# Redesigning a minibinder for a type III secretion protein

The target is a type III secretion system apparatus protein from Enterobacterales.

Target sequence: MTLLTQSCRQLIVEAAMAGVNHGLHKEVRAILEVLPFLVPDAEVRLSCQAILLFGLGESEQALQLLEKSQEPDALALRQLFESASPP

Starting binder: RKEIIRVARRLMRGRLGRAFREFEEEAPAAASSSPEGAEIAAEEAELERRLSRESDALERLVLASLEDVSRTDPEVLRWARRVGRPMLRRLRQ

Co-folded model of the target and the binder:
């Protein structure tokens, strides 16, 4: 059994998302670097990466990631992020 | 931007929970006696090393998360406290 149960992994991802709104950008970027190891489900990982990048101000990169997926969650996130950006 | 992130977090919350539970049920069956299992173990070890080096950053993130959820979802708060303290203690050994 590894140290990082799925509950720990979920907490780390949720904490990174909270950190975006708390100005903890360096801390969030550290988590982004390990996100591929942290979230094995590729579609969930893609959505998490996009959320973190958007919160860090990397809106173009976040939208480019979301364009790679046709899953409903990725489409919903893309629509949400596009509504916050000028055309 | 902060409100957009709050909406996105709410969208993903149930999805994250289900995905991690489903992965945990499937992954242990594949793990320990194969070349794929060895690769997974190496990736887990690398993740633990990186998180241990960043344990102060991770603590700050967890504390921010607790502040956010204390006002909106008591069940999530209890879960985060139950999981977060042992995790941080372990990473700092």
């Amino acid at each position: 059994m590894t140290l990082l149960t799925q509950s720990c992994r979920q907490l780390i991802v949720e904490a990174a998302m909270a950190g975006v709104n708390h100005g903890l950008h360096k801390e969030v970027r550290a988590i982004l670097e390990v996100l591929p190891f942290l979230v094995p489900d590729a579609e969930v990982r893609l959505s998490c990466q996009a959320i973190l990048l958007f919160g860090l101000g990397e809106s173009e990169q976040a939208l480019q990631l979301l364009e790679k997926s046709q899953e409903p969650d990725a489409l919903a996130l893309r629509q949400l992020f596009e509504s916050a950006s000028p055309p | 931007r902060k409100e957009i992130i709050r909406v996105a977090r709410r969208l993903m919350r149930g999805r994250l929970g289900r995905a991690f539970r489903e992965f945990e049920e499937e992954a242990p069956a594949a793990a320990s006696s194969s070349p794929e299992g060895a690769e997974i173990a190496a990736e887990e070890a690398e993740l633990e090393r990186r998180l241990s080096r960043e344990s102060d950053a991770l603590e700050r993130l967890v504390l921010a998360s607790l502040e956010d959820v204390s006002r909106t979802d008591p069940e999530v708060l209890r879960w985060a406290r139950r999981v977060g303290r042992p995790m941080l203690r372990r990473l700092r050994q």

All structures and binding outcomes here are computed predictions, and none has been measured.

## I4V

Does it matter if the binder's I4 is shortened to valine? Predicted binding is essentially unchanged. From helix 1, either side chain reaches the target's F54, L80, F81 and A84, so this hydrophobic patch seems to tolerate one carbon fewer. The starting design stays.

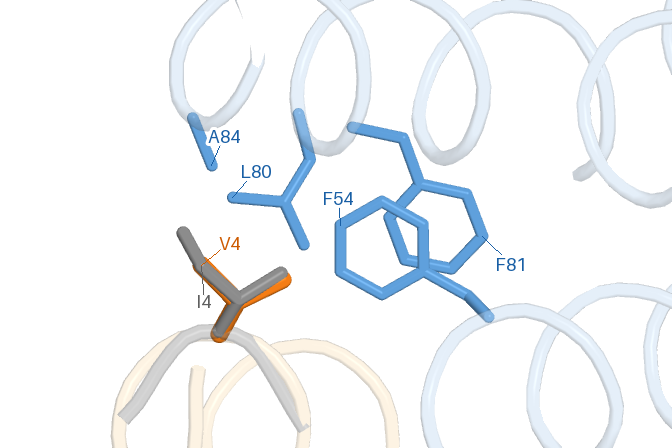
I4V beside target F54, L80, F81 and A84, with the old side chain gray, the new one orange and target residues blue. The close-ups each come from a single predicted structure, whose polar contacts are dashed; some don't hold up in repeat predictions, and the text doesn't count them.

## E24L, L47E and L51F

How do E24L in helix 1 and L47E and L51F in helix 2 fare together? They bring a large predicted loss and are dropped. Originally, E24 touches target Q6, L51 meets target L4, and L47 nestles among target L4, V34, F37 and L38. The mutant cannot be placed reliably. A charge in that greasy cluster is a plausible cause, though the replacements are not tested separately.

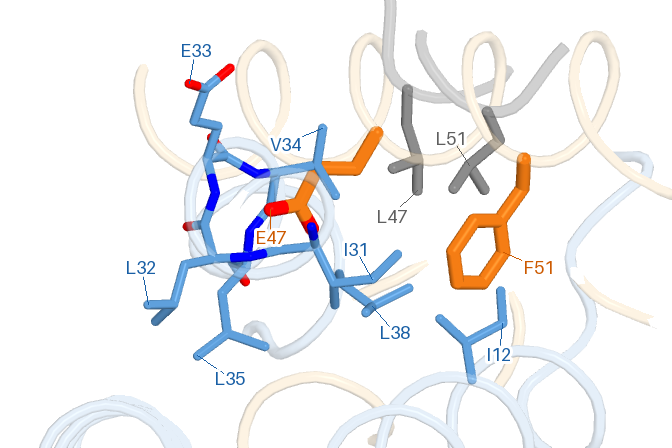
L47E and L51F overlaid on the earlier pose, near target I12, I31, V34 and L38.

## R90G

What happens when R90, in the binder's helix 3, becomes glycine? The mutant is predicted to bind far worse, so arginine stays. R90 lies against target L3, and with glycine the binder's position becomes uncertain. That contact alone hardly explains so large an effect, but glycine's flexibility may also loosen the helix.

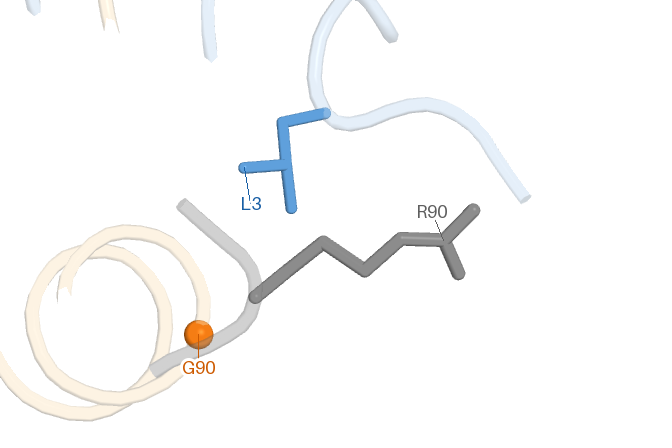
R90G next to target L3.

## I5T, F20H and L61Y

What comes of combining I5T, F20H and L61Y? The result is a large predicted loss, and none is kept. In helix 1, I5 contacts target V20, N21 and G55, while F20 contacts target Q6, R9, Q10 and V39. In helix 2, L61 fits among target A15, A16, L24, E27 and I31. The mutant has no dependable bound structure. Each replacement adds polarity where a hydrophobic side chain sat, so any could contribute.

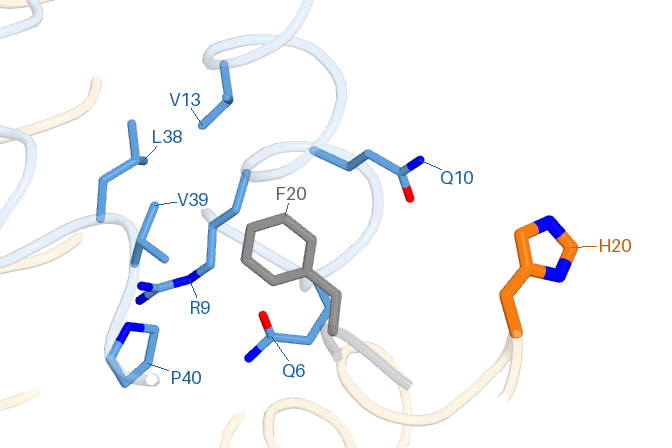
F20H overlaid on the earlier pose, near target Q6, R9, Q10 and V39.

## L61M

And if L61 alone changes, to methionine? Predicted binding again falls sharply, and leucine is retained. No trustworthy pose shows what methionine does. Since it is also hydrophobic, the pocket around target A15, A16, L24 and I31 may depend on leucine's compact, branched shape.

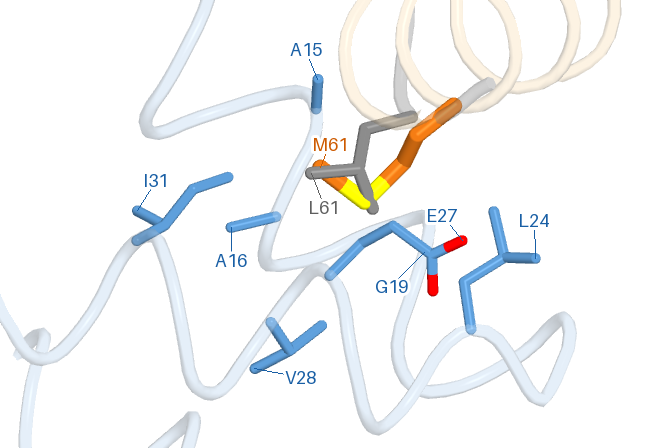
L61M among target A15, A16, L24, E27 and I31.

## F20L

How does leucine compare with phenylalanine at binder position 20? F20L gives a large predicted gain and becomes the best design so far. Leucine keeps the contacts with target Q6, R9 and Q10 but gives up V39. Elsewhere, binder R9 trades target A18 for a salt bridge to E14, binder L11 reaches target A76, and binder R1 leaves target F54 and G55. The smaller side chain may let helix 1 settle more comfortably.

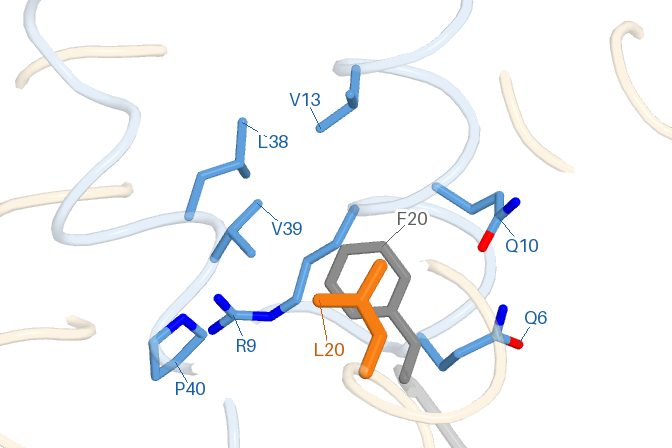
F20L with target Q6, R9, Q10 and V39.

## M12T, L16T and E24T

What do the threonines of M12T, L16T and E24T do in helix 1? This mutant is predicted to bind much worse and is set aside. M12 normally sits against target S47, I51, D73 and L77, and L16 against target Q10, V13, V39 and V44. E24 only grazes target T5 and Q6. The new arrangement is uncertain, but short, polar threonine probably covers these surfaces poorly, and it is less suited to helices.

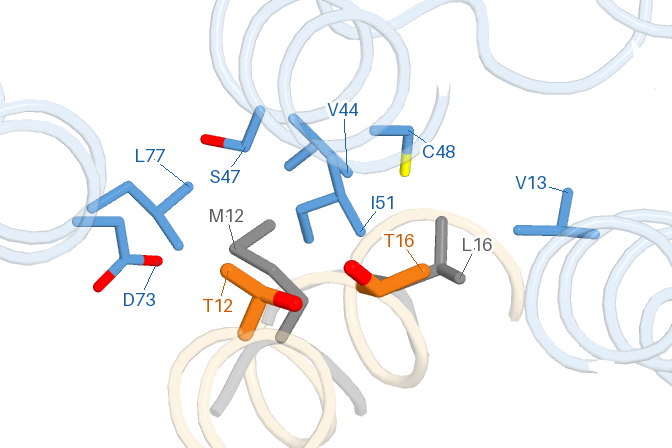
M12T and L16T near target V13, V44, I51 and L77.

## L58K

What if L58, in the binder's helix 2, becomes lysine? A large predicted loss follows, so leucine remains. Leucine touches target I12, whereas lysine finds no lasting partner, and binder V62 also loses target L11. A charged group appears ill suited to this hydrophobic stretch.

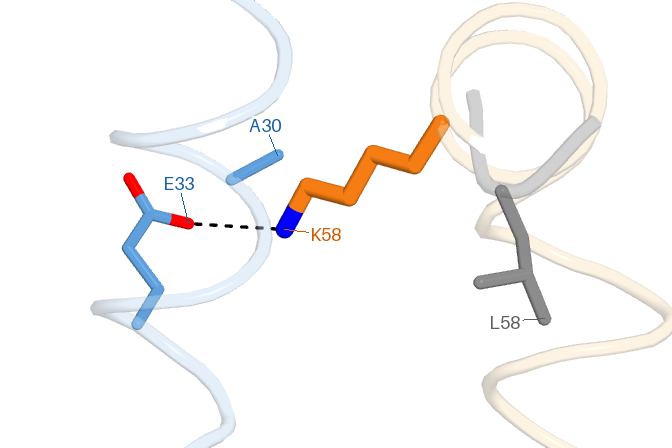
L58K with the old binder overlaid on the new pose, near target A30 and E33.

## V7Q, P28R and W79R

How does the binder respond to V7Q and P28R in helix 1, plus W79R in helix 3? It is predicted to bind better, and all three carry forward. Position 7 still touches target L80, and position 28 has no consistent contact before or after. R79 keeps tryptophan's contacts with target S7, Q10 and L11 and adds a salt bridge to E14.

Meanwhile, binder R9 loses its bridge to target E14, and binder R13 stops packing against that glutamate. Binder L11 and E67 gain target L77 and H22, respectively. No single replacement can be credited.

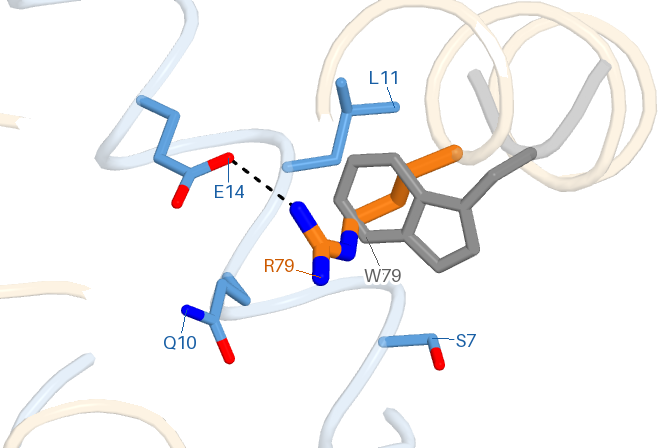
W79R beside target S7, Q10, L11 and E14.

## V62Y

What does a bulkier side chain do at V62 in helix 2? V62Y makes no appreciable difference to predicted binding and is not adopted. Both residues touch target L11. Binder D68 gains a hydrogen bond to target H22, while binder R79 loses target S7, Q10 and the E14 salt bridge, changes that may offset each other.

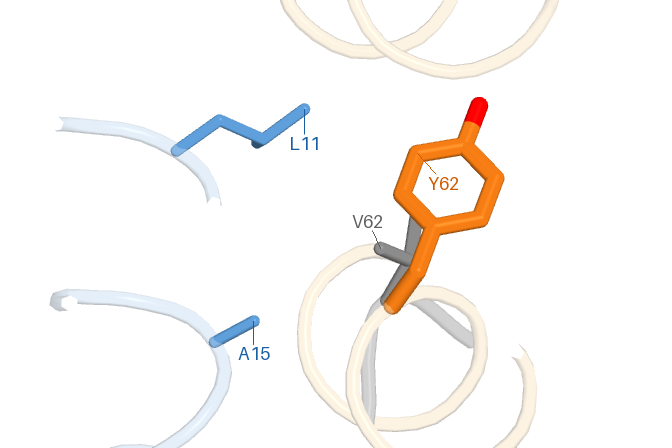
V62Y near target L11 and A15.

## S65Y

How about tyrosine one helical turn along, at S65? S65Y yields a predicted gain and joins the best design so far. Serine touches only target A15, while tyrosine spreads across target L11, E14, A15 and A18 and hydrogen-bonds to E14. Binder R79 loses the same contacts as in the previous mutant, but here the ring's wider coverage and its hydrogen bond seem to more than compensate.

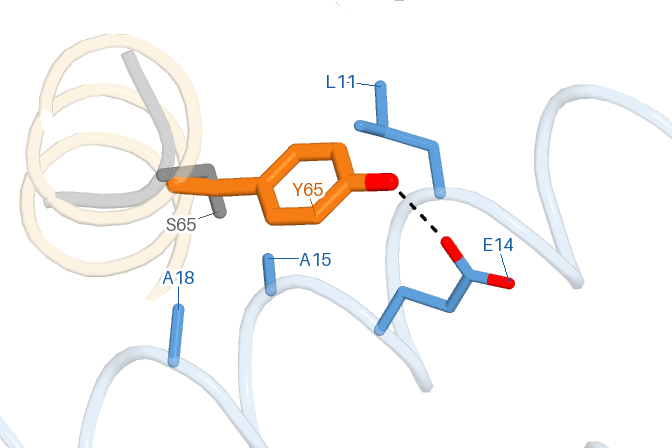
S65Y with target L11, E14, A15 and A18.

## R9Q, R50E and E67D

What is the effect of R9Q in helix 1 with R50E and E67D in helix 2? Predicted binding holds about level, and the replacements are left behind. Binder R9 contacts target E14 and M17, and glutamine keeps M17 while hydrogen-bonding to E14's backbone. Position 50 retains target V34 but loses F37, and position 67 stays against target H22. With most contacts preserved, these two positive charges appear dispensable.

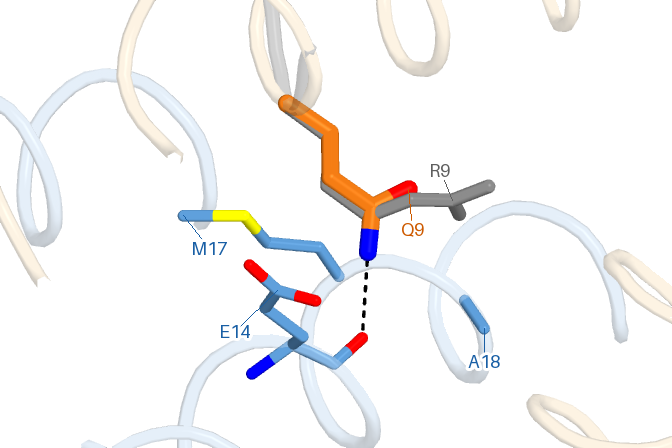
R9Q near target E14, M17 and A18.

## R60Y

What if tyrosine takes over from R60 in helix 2? The mutant is predicted to bind about equally well, so R60 stays. Tyrosine still rests against target E27 but cannot form arginine's salt bridge. Either that bridge contributes little or the ring makes up for it.

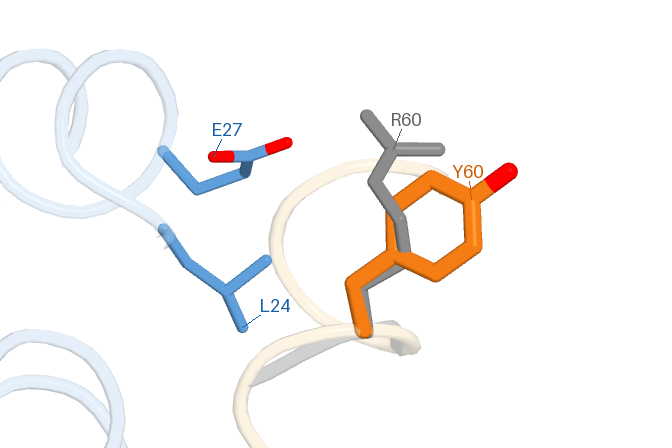
R60Y beside target L24 and E27.

## A27E, L58F and A64M

How do three larger residues, A27E, L58F and A64M, work together? They produce a large predicted loss and are discarded. In helix 1, position 27 loses its hold on target L3. In helix 2, position 58 switches from target I12 to I31, while M64 adds target A18 and L24 to alanine's H22 contact. Binder R9 also shifts from target E14 to A18, and binder E67 leaves target H22. Losing I12 echoes L58K, although the cause is not isolated here.

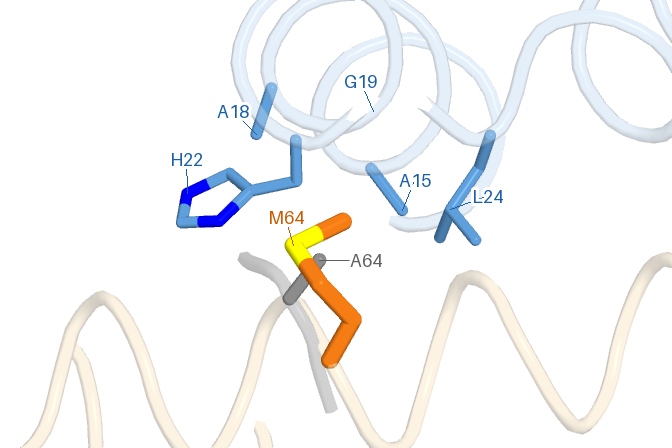
A64M among target A18, H22 and L24.

## E67L

Does exchanging charge for a hydrophobic side chain matter at E67 in helix 2? E67L leaves predicted binding much the same and is not retained. Glutamate and leucine both touch target H22, as aspartate does, suggesting that this contact needs no particular charge.

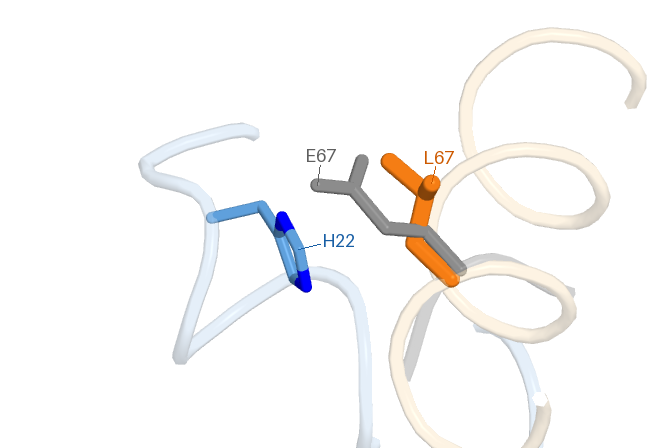
E67L next to target H22.

## F23K, A64H and R90S

What follows from one replacement in each helix, F23K, A64H and R90S? The mutant is predicted to bind worse and is passed over. Position 23 keeps target P40 but loses target R9, whose charge may disfavor a nearby lysine. H64 touches target L24 as well as H22, while binder E67 loses H22. Serine at 90 touches target L3, giving up arginine's hydrogen bond to the backbone of target T2. Their individual shares are unknown.

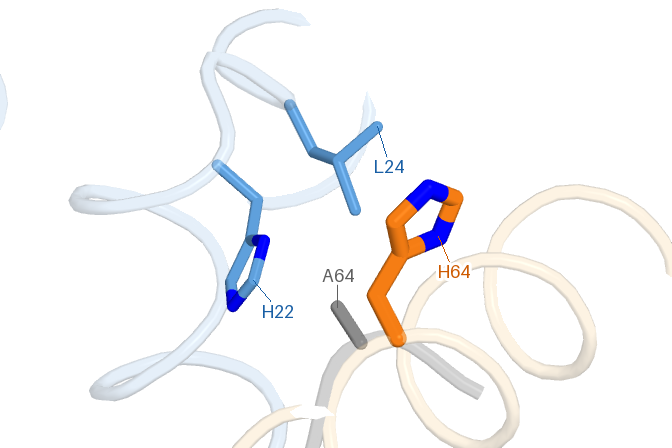
A64H beside target H22 and L24.

## The resulting design

The best design overall carries V7Q, F20L, P28R, S65Y and W79R. It is predicted to bind far better than the start, with a confidently modelled interface.

Final binder: RKEIIRQARRLMRGRLGRALREFEEEARAAASSSPEGAEIAAEEAELERRLSRESDALERLVLAYLEDVSRTDPEVLRRARRVGRPMLRRLRQ

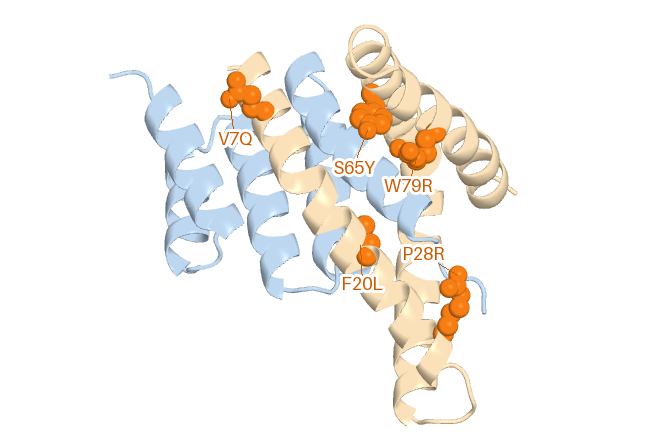
The final complex, with the target pale blue, the binder pale orange and side chains that differ from the start as orange spheres.

## What this target wants

The predictions favor a largely hydrophobic interface with carefully sized side chains. On the binder, I4, I5, M12, L16 and L20 carry it along helix 1, L47, L58, L61 and Y65 along helix 2, and the untested V83 and M87 along helix 3.

Single replacements give the clearest guidance: leucine over phenylalanine at 20, over lysine at 58 and over methionine at 61, and tyrosine at 65, where it can cover the target helix and hydrogen-bond to E14. Arginine is favored over glycine at 90. Q7, R28 and R79 are supported only as a group, and R79's salt bridge does not survive into the final design.

Binder positions 4, 9, 50, 60, 62 and 67 tolerate the replacements tried. The combined mutants argue, less directly, for avoiding polar or charged residues at 5, 12, 16 and 47. Extra bulk is no general remedy, since tyrosine brings a predicted gain at 65, where it reaches new target surface, and none at 60 or 62.